Scientist: A tyrosine stands out on one strand of our target, the energy transducer TonB from Hymenobacter, where the helix of a 63-residue minibinder lies against it.

The target sequence is: MRPHFTGGDAALISYMTKNMHYPDGARQLKVTGKVYIRFILSAAGRITDASVVRGPGGGLNEEALRLVWLMPPWQPGYQRGQAVRVVCTMPIEFQL

The starting binder is: MKKKKFYIIVIDLKNPDGEPKYVFYAIDLENGIVYPVEEVKPDLSEEEIIKKMDELLEKYRKR

Co-folded model of the target and the binder:
């Protein structure tokens, strides 16, 4: 069983839409692209680690990292009926 | 053309019945459609994982 954002994938969309800020500097310079964030969800569904694997920079990497760290707890992943620690990688896309 | 967003869930745990595996999910968050996932060897580097994510993203955005 994979972990799920609390409220499901639709809630993840709502979270991103409501909380994403396009940095002013990136907007002025028209920096766009995907930030790939690697993060760890604990057995309790809490983010315990988050880092940028790759991103376009210009402030977007920092904003994507902020979005991940502010997430509410997820529904944890399960393996054989036990909640487990899971490593996740997710693209966060910025477009003008 | 519709933009499709997806994310990757990687499970890196040994299974008594088999090898750990990376599982890729392609989720169309705009239409509520979840596309089939791939299960791959747990030996991919971060770059290989990102390359795979980009390949899957392109594949599902063309649908």
């Amino acid at each position: 069983m994979r972990p799920h954002f609390t409220g499901g994938d639709a809630a993840l969309i709502s979270y991103m839409t409501k909380n994403m800020h396009y940095p002013d500097g990136a907007r002025q310079l028209k920096v766009t692209g995907k930030v790939y964030i690697r993060f760890i969800l604990s057995a309790a569904g809490r983010i315990t680690d988050a880092s940028v694997v790759r991103g376009p920079g210009g402030g977007l990497n920092e904003e994507a990292l902020r979005l991940v760290w502010l997430m509410p707890p997820w529904q944890p992943g399960y393996q054989r009926g036990q909640a487990v620690r899971v490593v996740c990688t997710m693209p966060i896309e910025f477009q003008l | 053309m519709k933009k499709k967003k997806f994310y990757i869930i990687v499970i890196d745990l040994k299974n008594p019945d088999g090898e750990p595996k990376y599982v890729f999910y392609a989720i169309d968050l705009e239409n509520g459609i979840v596309y089939p996932v791939e299960e791959v060897k747990p030996d991919l580097s971060e770059e290989e994982i990102i390359k795979k994510m980009d390949e899957l993203l392109e594949k599902y955005r063309k649908r």

Colleague: That is the target's Tyr36. The binder's strands and loops reach further, to target residues including Arg2, Asp9 and Ile13. Every structure and binding outcome here is computed, with none measured. Each candidate is compared with the template, meaning the best design so far.

Scientist: What happens with Leu29Phe in a binder loop and Met53Tyr in its helix?

Colleague: The pair is predicted to impair binding. Leu29 rests on the target's Ile13, while Met53 nestles among Tyr36, Thr89, Met90 and Pro91. Rigid rings may fit poorly there, but the candidate cannot be placed reliably, so that is a guess.

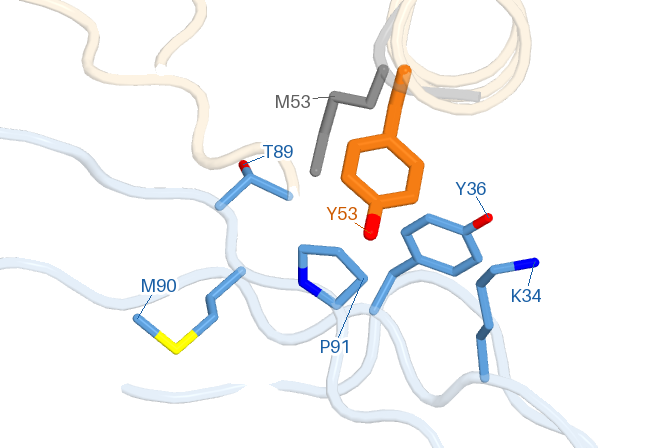
Met53Tyr is shown near target Lys34, Tyr36, Thr89, Met90 and Pro91, with the old side chain gray, the new one orange and target residues blue. The close-ups each come from a single predicted structure, whose polar contacts are dashed; the text goes by what most predictions agree on, which may be fewer bonds.

Scientist: And Leu29Tyr with Lys3Ser, both in loops?

Colleague: They are predicted to be neutral, so the template stays. Tyrosine keeps leucine's contact with the target's Ile13, and position 3 has no consistent partner before or after. A ring at 29 thus seems tolerable.

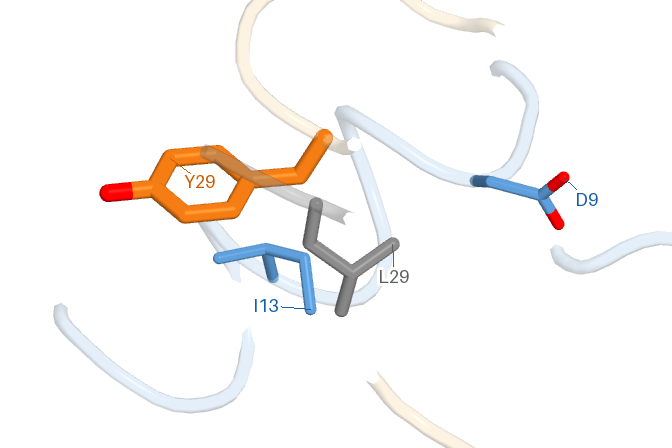
Leu29Tyr is shown beside target Asp9 and Ile13.

Scientist: What about Glu46Arg and Ile50Leu in the helix?

Colleague: That candidate ranks worse, and its placement is uncertain. In the template, Glu46 forms a salt bridge with the target's Arg38, and Ile50 sits against Tyr36, Val53 and Arg54. Either the charge reversal or the altered branching could be responsible.

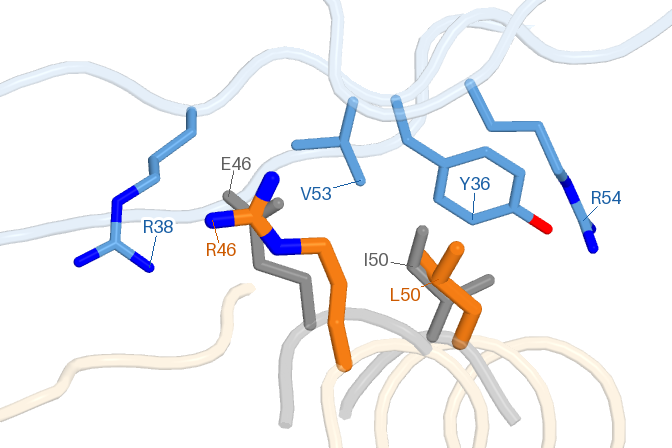
Ile50Leu and Glu46Arg appear with target Tyr36, Arg38, Val53 and Arg54.

Scientist: How do the strand substitutions Tyr7Phe and Val34Phe fare?

Colleague: They come out level in the prediction and are not kept. Without its hydroxyl, ring 7 still lies on the target's Met90 and Pro91. Val34 only grazes target Asp9, whereas Phe34 reaches Arg2, Asp9 and Leu12. Binder Ile27 loses Asp9, however, perhaps offsetting that gain.

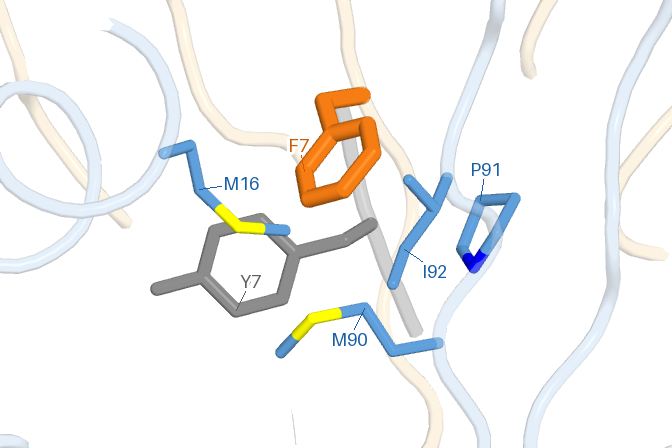
Tyr7Phe is shown near target Met16, Met90, Pro91 and Ile92, with the old binder laid onto the new pose.

Scientist: Suppose Glu46Arg comes with the loop substitution Pro16Asp?

Colleague: Predicted binding is about unchanged, and the template stands. Arg46 gives up the bridge to the target's Arg38 but still touches Val53. Position 16 trades packing on target Arg80 for a backbone hydrogen bond. Unless that compensates, the bridge is dispensable, which casts suspicion on Ile50Leu earlier.

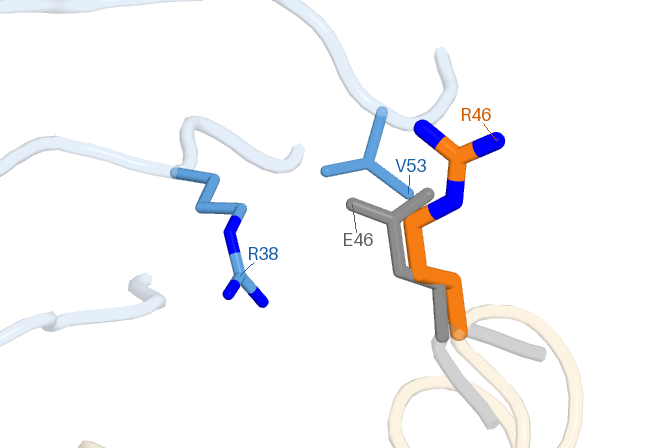
Glu46Arg is drawn with target Arg38 and Val53.

Scientist: What of Val34Thr in the third strand, with Glu46Asp?

Colleague: This comes out far ahead in the prediction and becomes the template. Threonine is about valine's size, but adds a hydroxyl and gains a hydrogen bond to the target's Asp9. The shorter Asp46 retains Arg38 and Val53. Elsewhere, binder Tyr7 leaves target Met90 for Ile13, binder Ile27 also meets Ile13, and binder Leu29 gains Ala10. Closer seating on that target helix may explain the gain, though neither substitution is isolated.

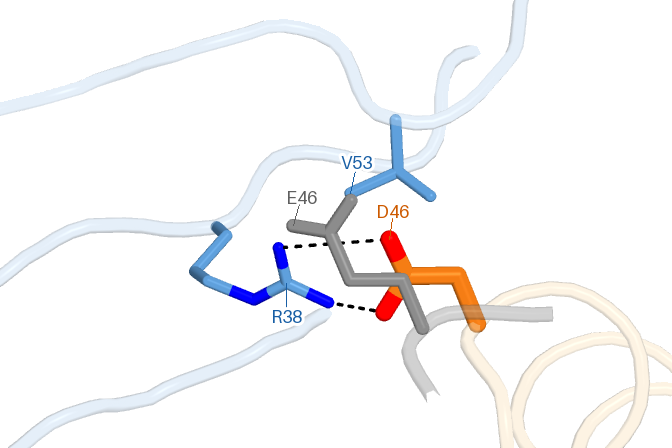
Glu46Asp is drawn with target Arg38 and Val53.

Scientist: How about Ile8Gly in the first strand, plus Pro16Ile?

Colleague: They are predicted to be strongly deleterious, leaving no trustworthy pose. Ile8 only brushes the target's Met90 and Pro91, and Pro16 lies against Gln79. Glycine may loosen the strand, while removing proline may free the loop.

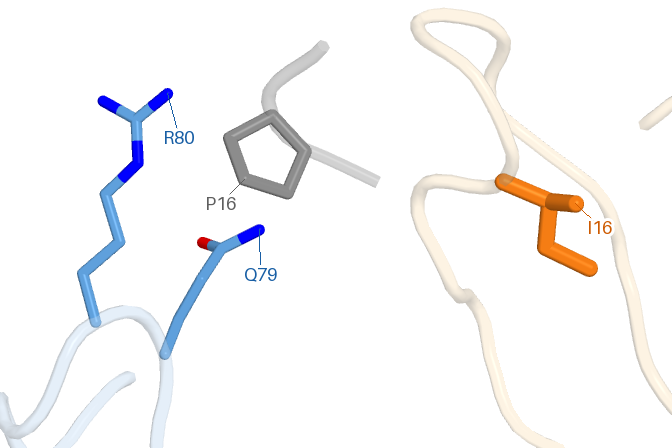
Pro16Ile is shown near target Gln79 and Arg80, with the variant laid onto the earlier design's pose.

Scientist: And Lys2Arg near the binder's start, with Asp54Glu in the helix?

Colleague: The candidate ranks far worse, despite conserving both charges. Glu54 keeps the hydrogen bond and packing with the target's Tyr36 but loses aspartate's salt bridge to Lys34, suggesting that length matters. Binder position 2, previously unengaged, now skims target Gln95, while binder Lys4 loses its hydrogen bond there.

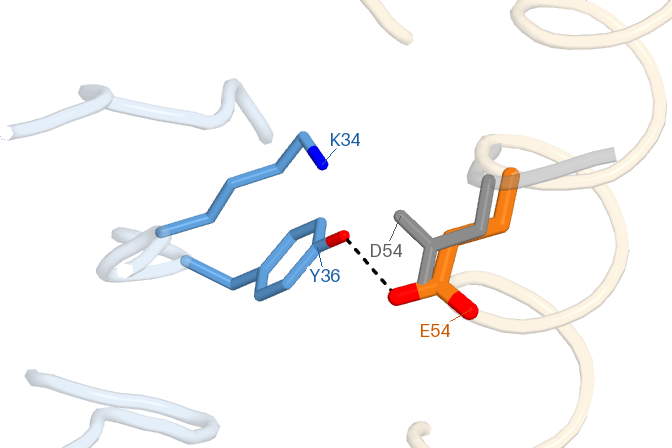
Asp54Glu appears beside target Lys34 and Tyr36.

Scientist: What do Glu47Ala and Leu57Ile do in the helix?

Colleague: Together they are predicted to destabilize the complex. Alanine cannot make glutamate's salt bridge with the target's Arg54, a plausible cost. Ile57 still leans on target Lys34, as leucine does, but binder Ile27 slips off Ile13.

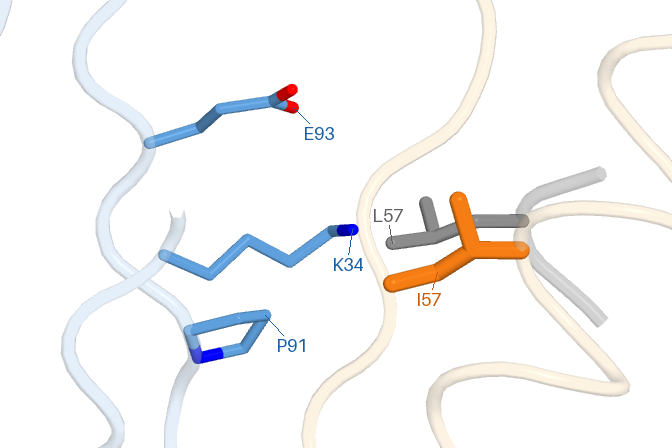
Leu57Ile is shown with target Lys34, Pro91 and Glu93.

Scientist: What if the binder carries Leu29Ala and Ile50Val?

Colleague: It comes out behind in the prediction. Ala29 no longer reaches the target's Ala10 and Ile13, and Val50 keeps Tyr36 but loses Val53 and Arg54. Both smaller side chains probably leave nonpolar surface uncovered.

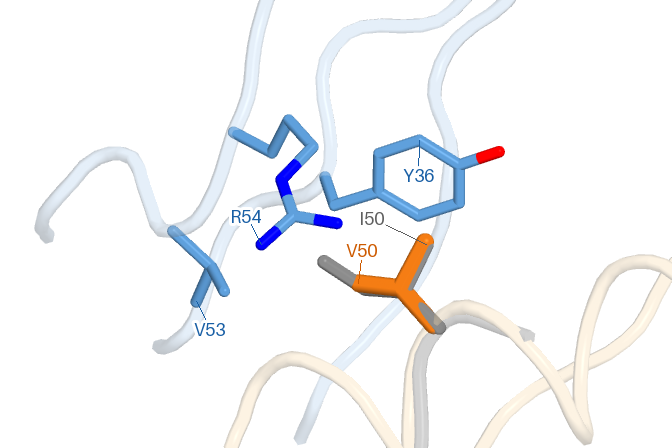
Ile50Val is drawn against target Tyr36, Val53 and Arg54.

Scientist: And Tyr7Lys with Ile27His, on the first and second strands?

Colleague: These are predicted to impair binding severely. Position 7 leaves the target's Ile13 and hardly reaches Pro91. His27 preserves isoleucine's contacts with Asp9 and Ile13, but a polar ring is presumably a poorer partner for that hydrophobic target isoleucine.

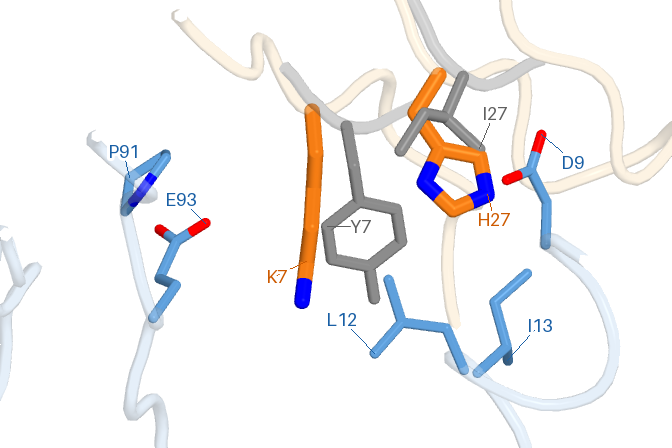
Ile27His and Tyr7Lys appear with target Asp9, Leu12, Ile13, Pro91 and Glu93.

Scientist: Where does Leu29Met with Thr34Val land?

Colleague: Far behind in the prediction. Valine touches the target's Arg2 and Asp9 but lacks threonine's hydrogen bond, and Met29 holds Ile13 without Ala10. Binder Tyr7 and Ile27 also lose Ile13. This supports a role for the threonine hydroxyl, although methionine may share the blame.

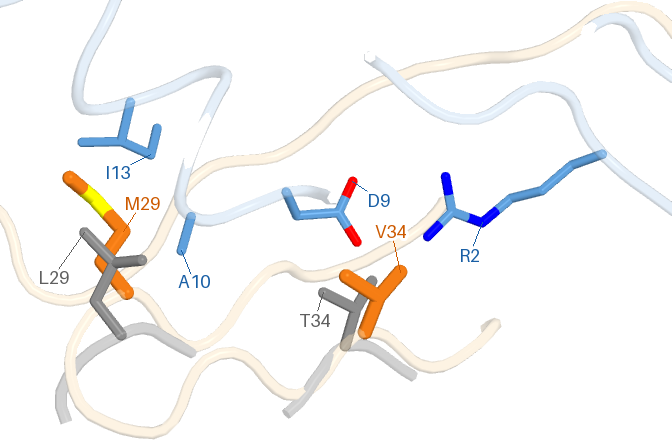
Thr34Val and Leu29Met are shown near target Arg2, Asp9, Ala10 and Ile13.

Scientist: What about Ile11Phe and Asp12Leu in the first strand?

Colleague: They are predicted to improve binding, and both enter the template. Phenylalanine keeps isoleucine's contacts with the target's Arg2 and Pro3 and extends to Trp74, Val86 and Cys88, apparently filling a largely nonpolar hollow. Leu12 retains the backbone hydrogen bond and packing with target Val87, which may prefer a hydrophobic neighbour. Either could contribute.

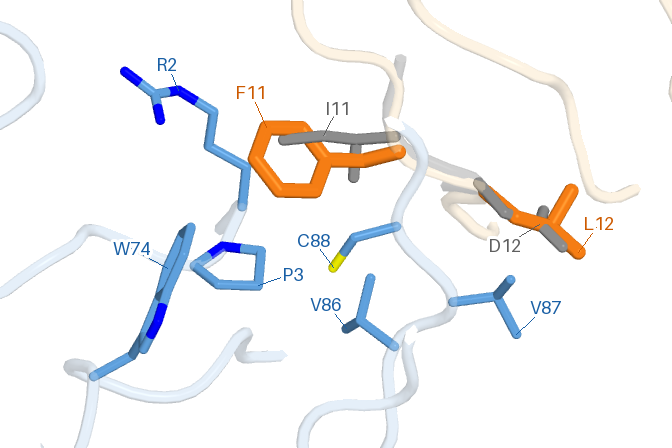
Ile11Phe and Asp12Leu are drawn with target Arg2, Pro3, Trp74, Val86, Val87 and Cys88.

Scientist: And Met1Phe at the binder's tip, with Asp46Gly?

Colleague: The pair ranks about the same and is not carried forward. Phe1 keeps the target's Thr17 but loses Met20. Gly46 abandons the Arg38 bridge and scarcely meets Val53, again suggesting that this charge pair adds little.

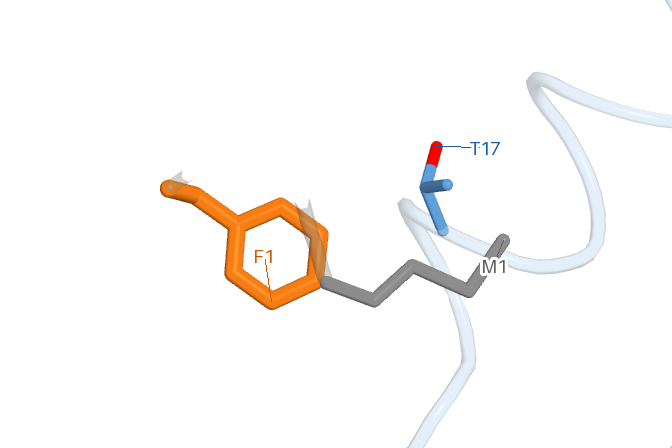
Met1Phe is shown beside target Thr17, with the old binder laid onto the new pose.

Scientist: How does Phe11Tyr do alongside Pro16Lys?

Colleague: The combination is predicted to be beneficial and becomes the template. Tyr11 has the same target neighbours as phenylalanine, while Lys16 loses proline's faint contact with Gln79 and Arg80. Binder Lys3 gains target Ile13, and binder Ile9 loses Trp74. These contacts do not clearly explain the improvement.

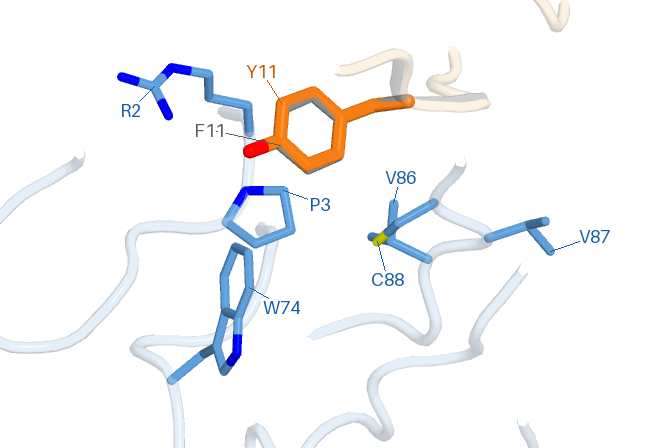
Phe11Tyr appears among target Arg2, Pro3, Trp74, Val86, Val87 and Cys88.

Scientist: What follows from Ile9Gly in the first strand and Arg61Asn in the helix?

Colleague: A large destabilization of the complex is predicted. Gly9 loses isoleucine's packing on the target's Met90 and only grazes Thr89. Uncharged Asn61 cannot replace arginine's salt bridge to target Glu93. Lost packing, lost charge pairing and a floppier strand could all matter.

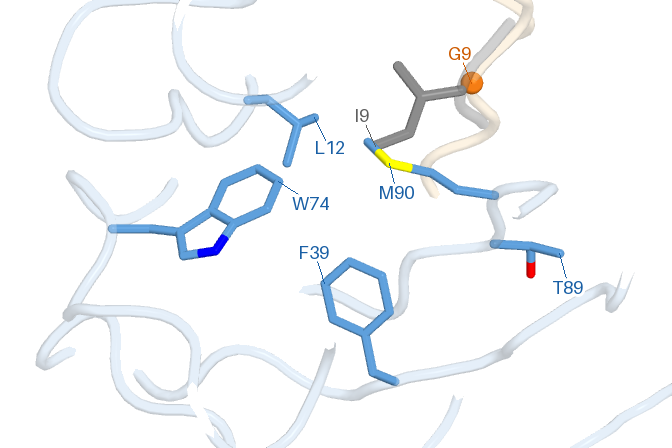
Ile9Gly is shown with target Leu12, Phe39, Trp74, Thr89 and Met90.

Scientist: And Ile8Gln with Tyr11Phe, both on that strand?

Colleague: That ranks far worse. Both positions keep their target contacts, with residue 8 still just brushing Met90 and Pro91. Elsewhere, binder Lys3 and Ile27 lose Ile13, and binder Met1 loses Met20. Since phenylalanine serves in an earlier template, I suspect Ile8 supports the binder's own fold, but its effect is not isolated.

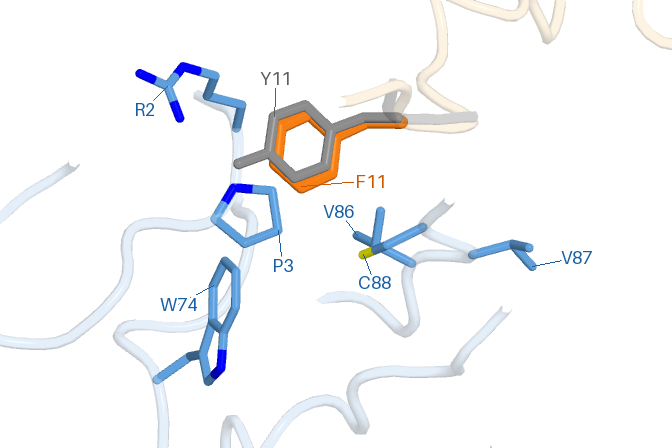
Tyr11Phe is drawn among target Arg2, Pro3, Trp74, Val86, Val87 and Cys88.

Scientist: Which design is best overall?

Colleague: The one carrying Ile11Tyr, Asp12Leu, Pro16Lys, Val34Thr and Glu46Asp, which ranks far better than the start and has a confidently predicted interface.

Its sequence is: MKKKKFYIIVYLLKNKDGEPKYVFYAIDLENGITYPVEEVKPDLSDEEIIKKMDELLEKYRKR

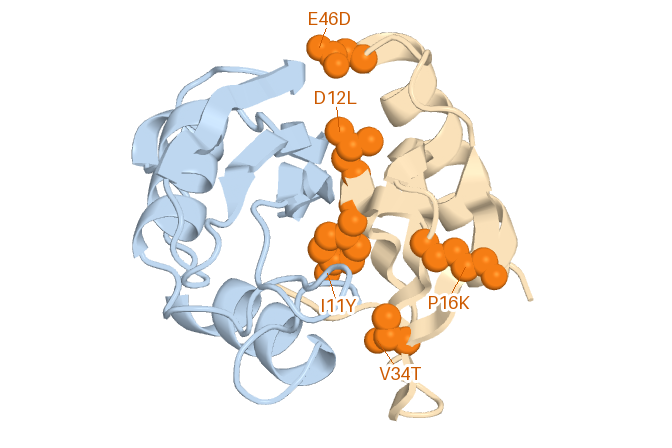
The final complex shows the target pale blue, the binder pale orange and the side chains that differ from the start as orange spheres.

Scientist: So what does this target want from a binder?

Colleague: The predictions favor a strand whose backbone, at binder positions 10 and 12, pairs with the target's Thr89 and Val87. It carries an aromatic ring at 11 beside target Trp74, with isoleucines at 8 and 9. Around the target's Ile13, they favor nonpolar packing from binder Tyr7, Ile27 and Leu29, with Thr34 hydrogen bonding to target Asp9.

On the binder's helix, they favor Ile50 and Met53 against the target's Tyr36, a short acid at 54 for Lys34, an acid at 47 near Arg54, and arginine at 61 for Glu93. Position 46 appears tolerant. The things to avoid seem to be glycine in the pairing strand, charged or polar replacements at 7 and 27, and shrinking or reshaping Ile50. Because the substitutions come in pairs, each single-position preference remains an inference.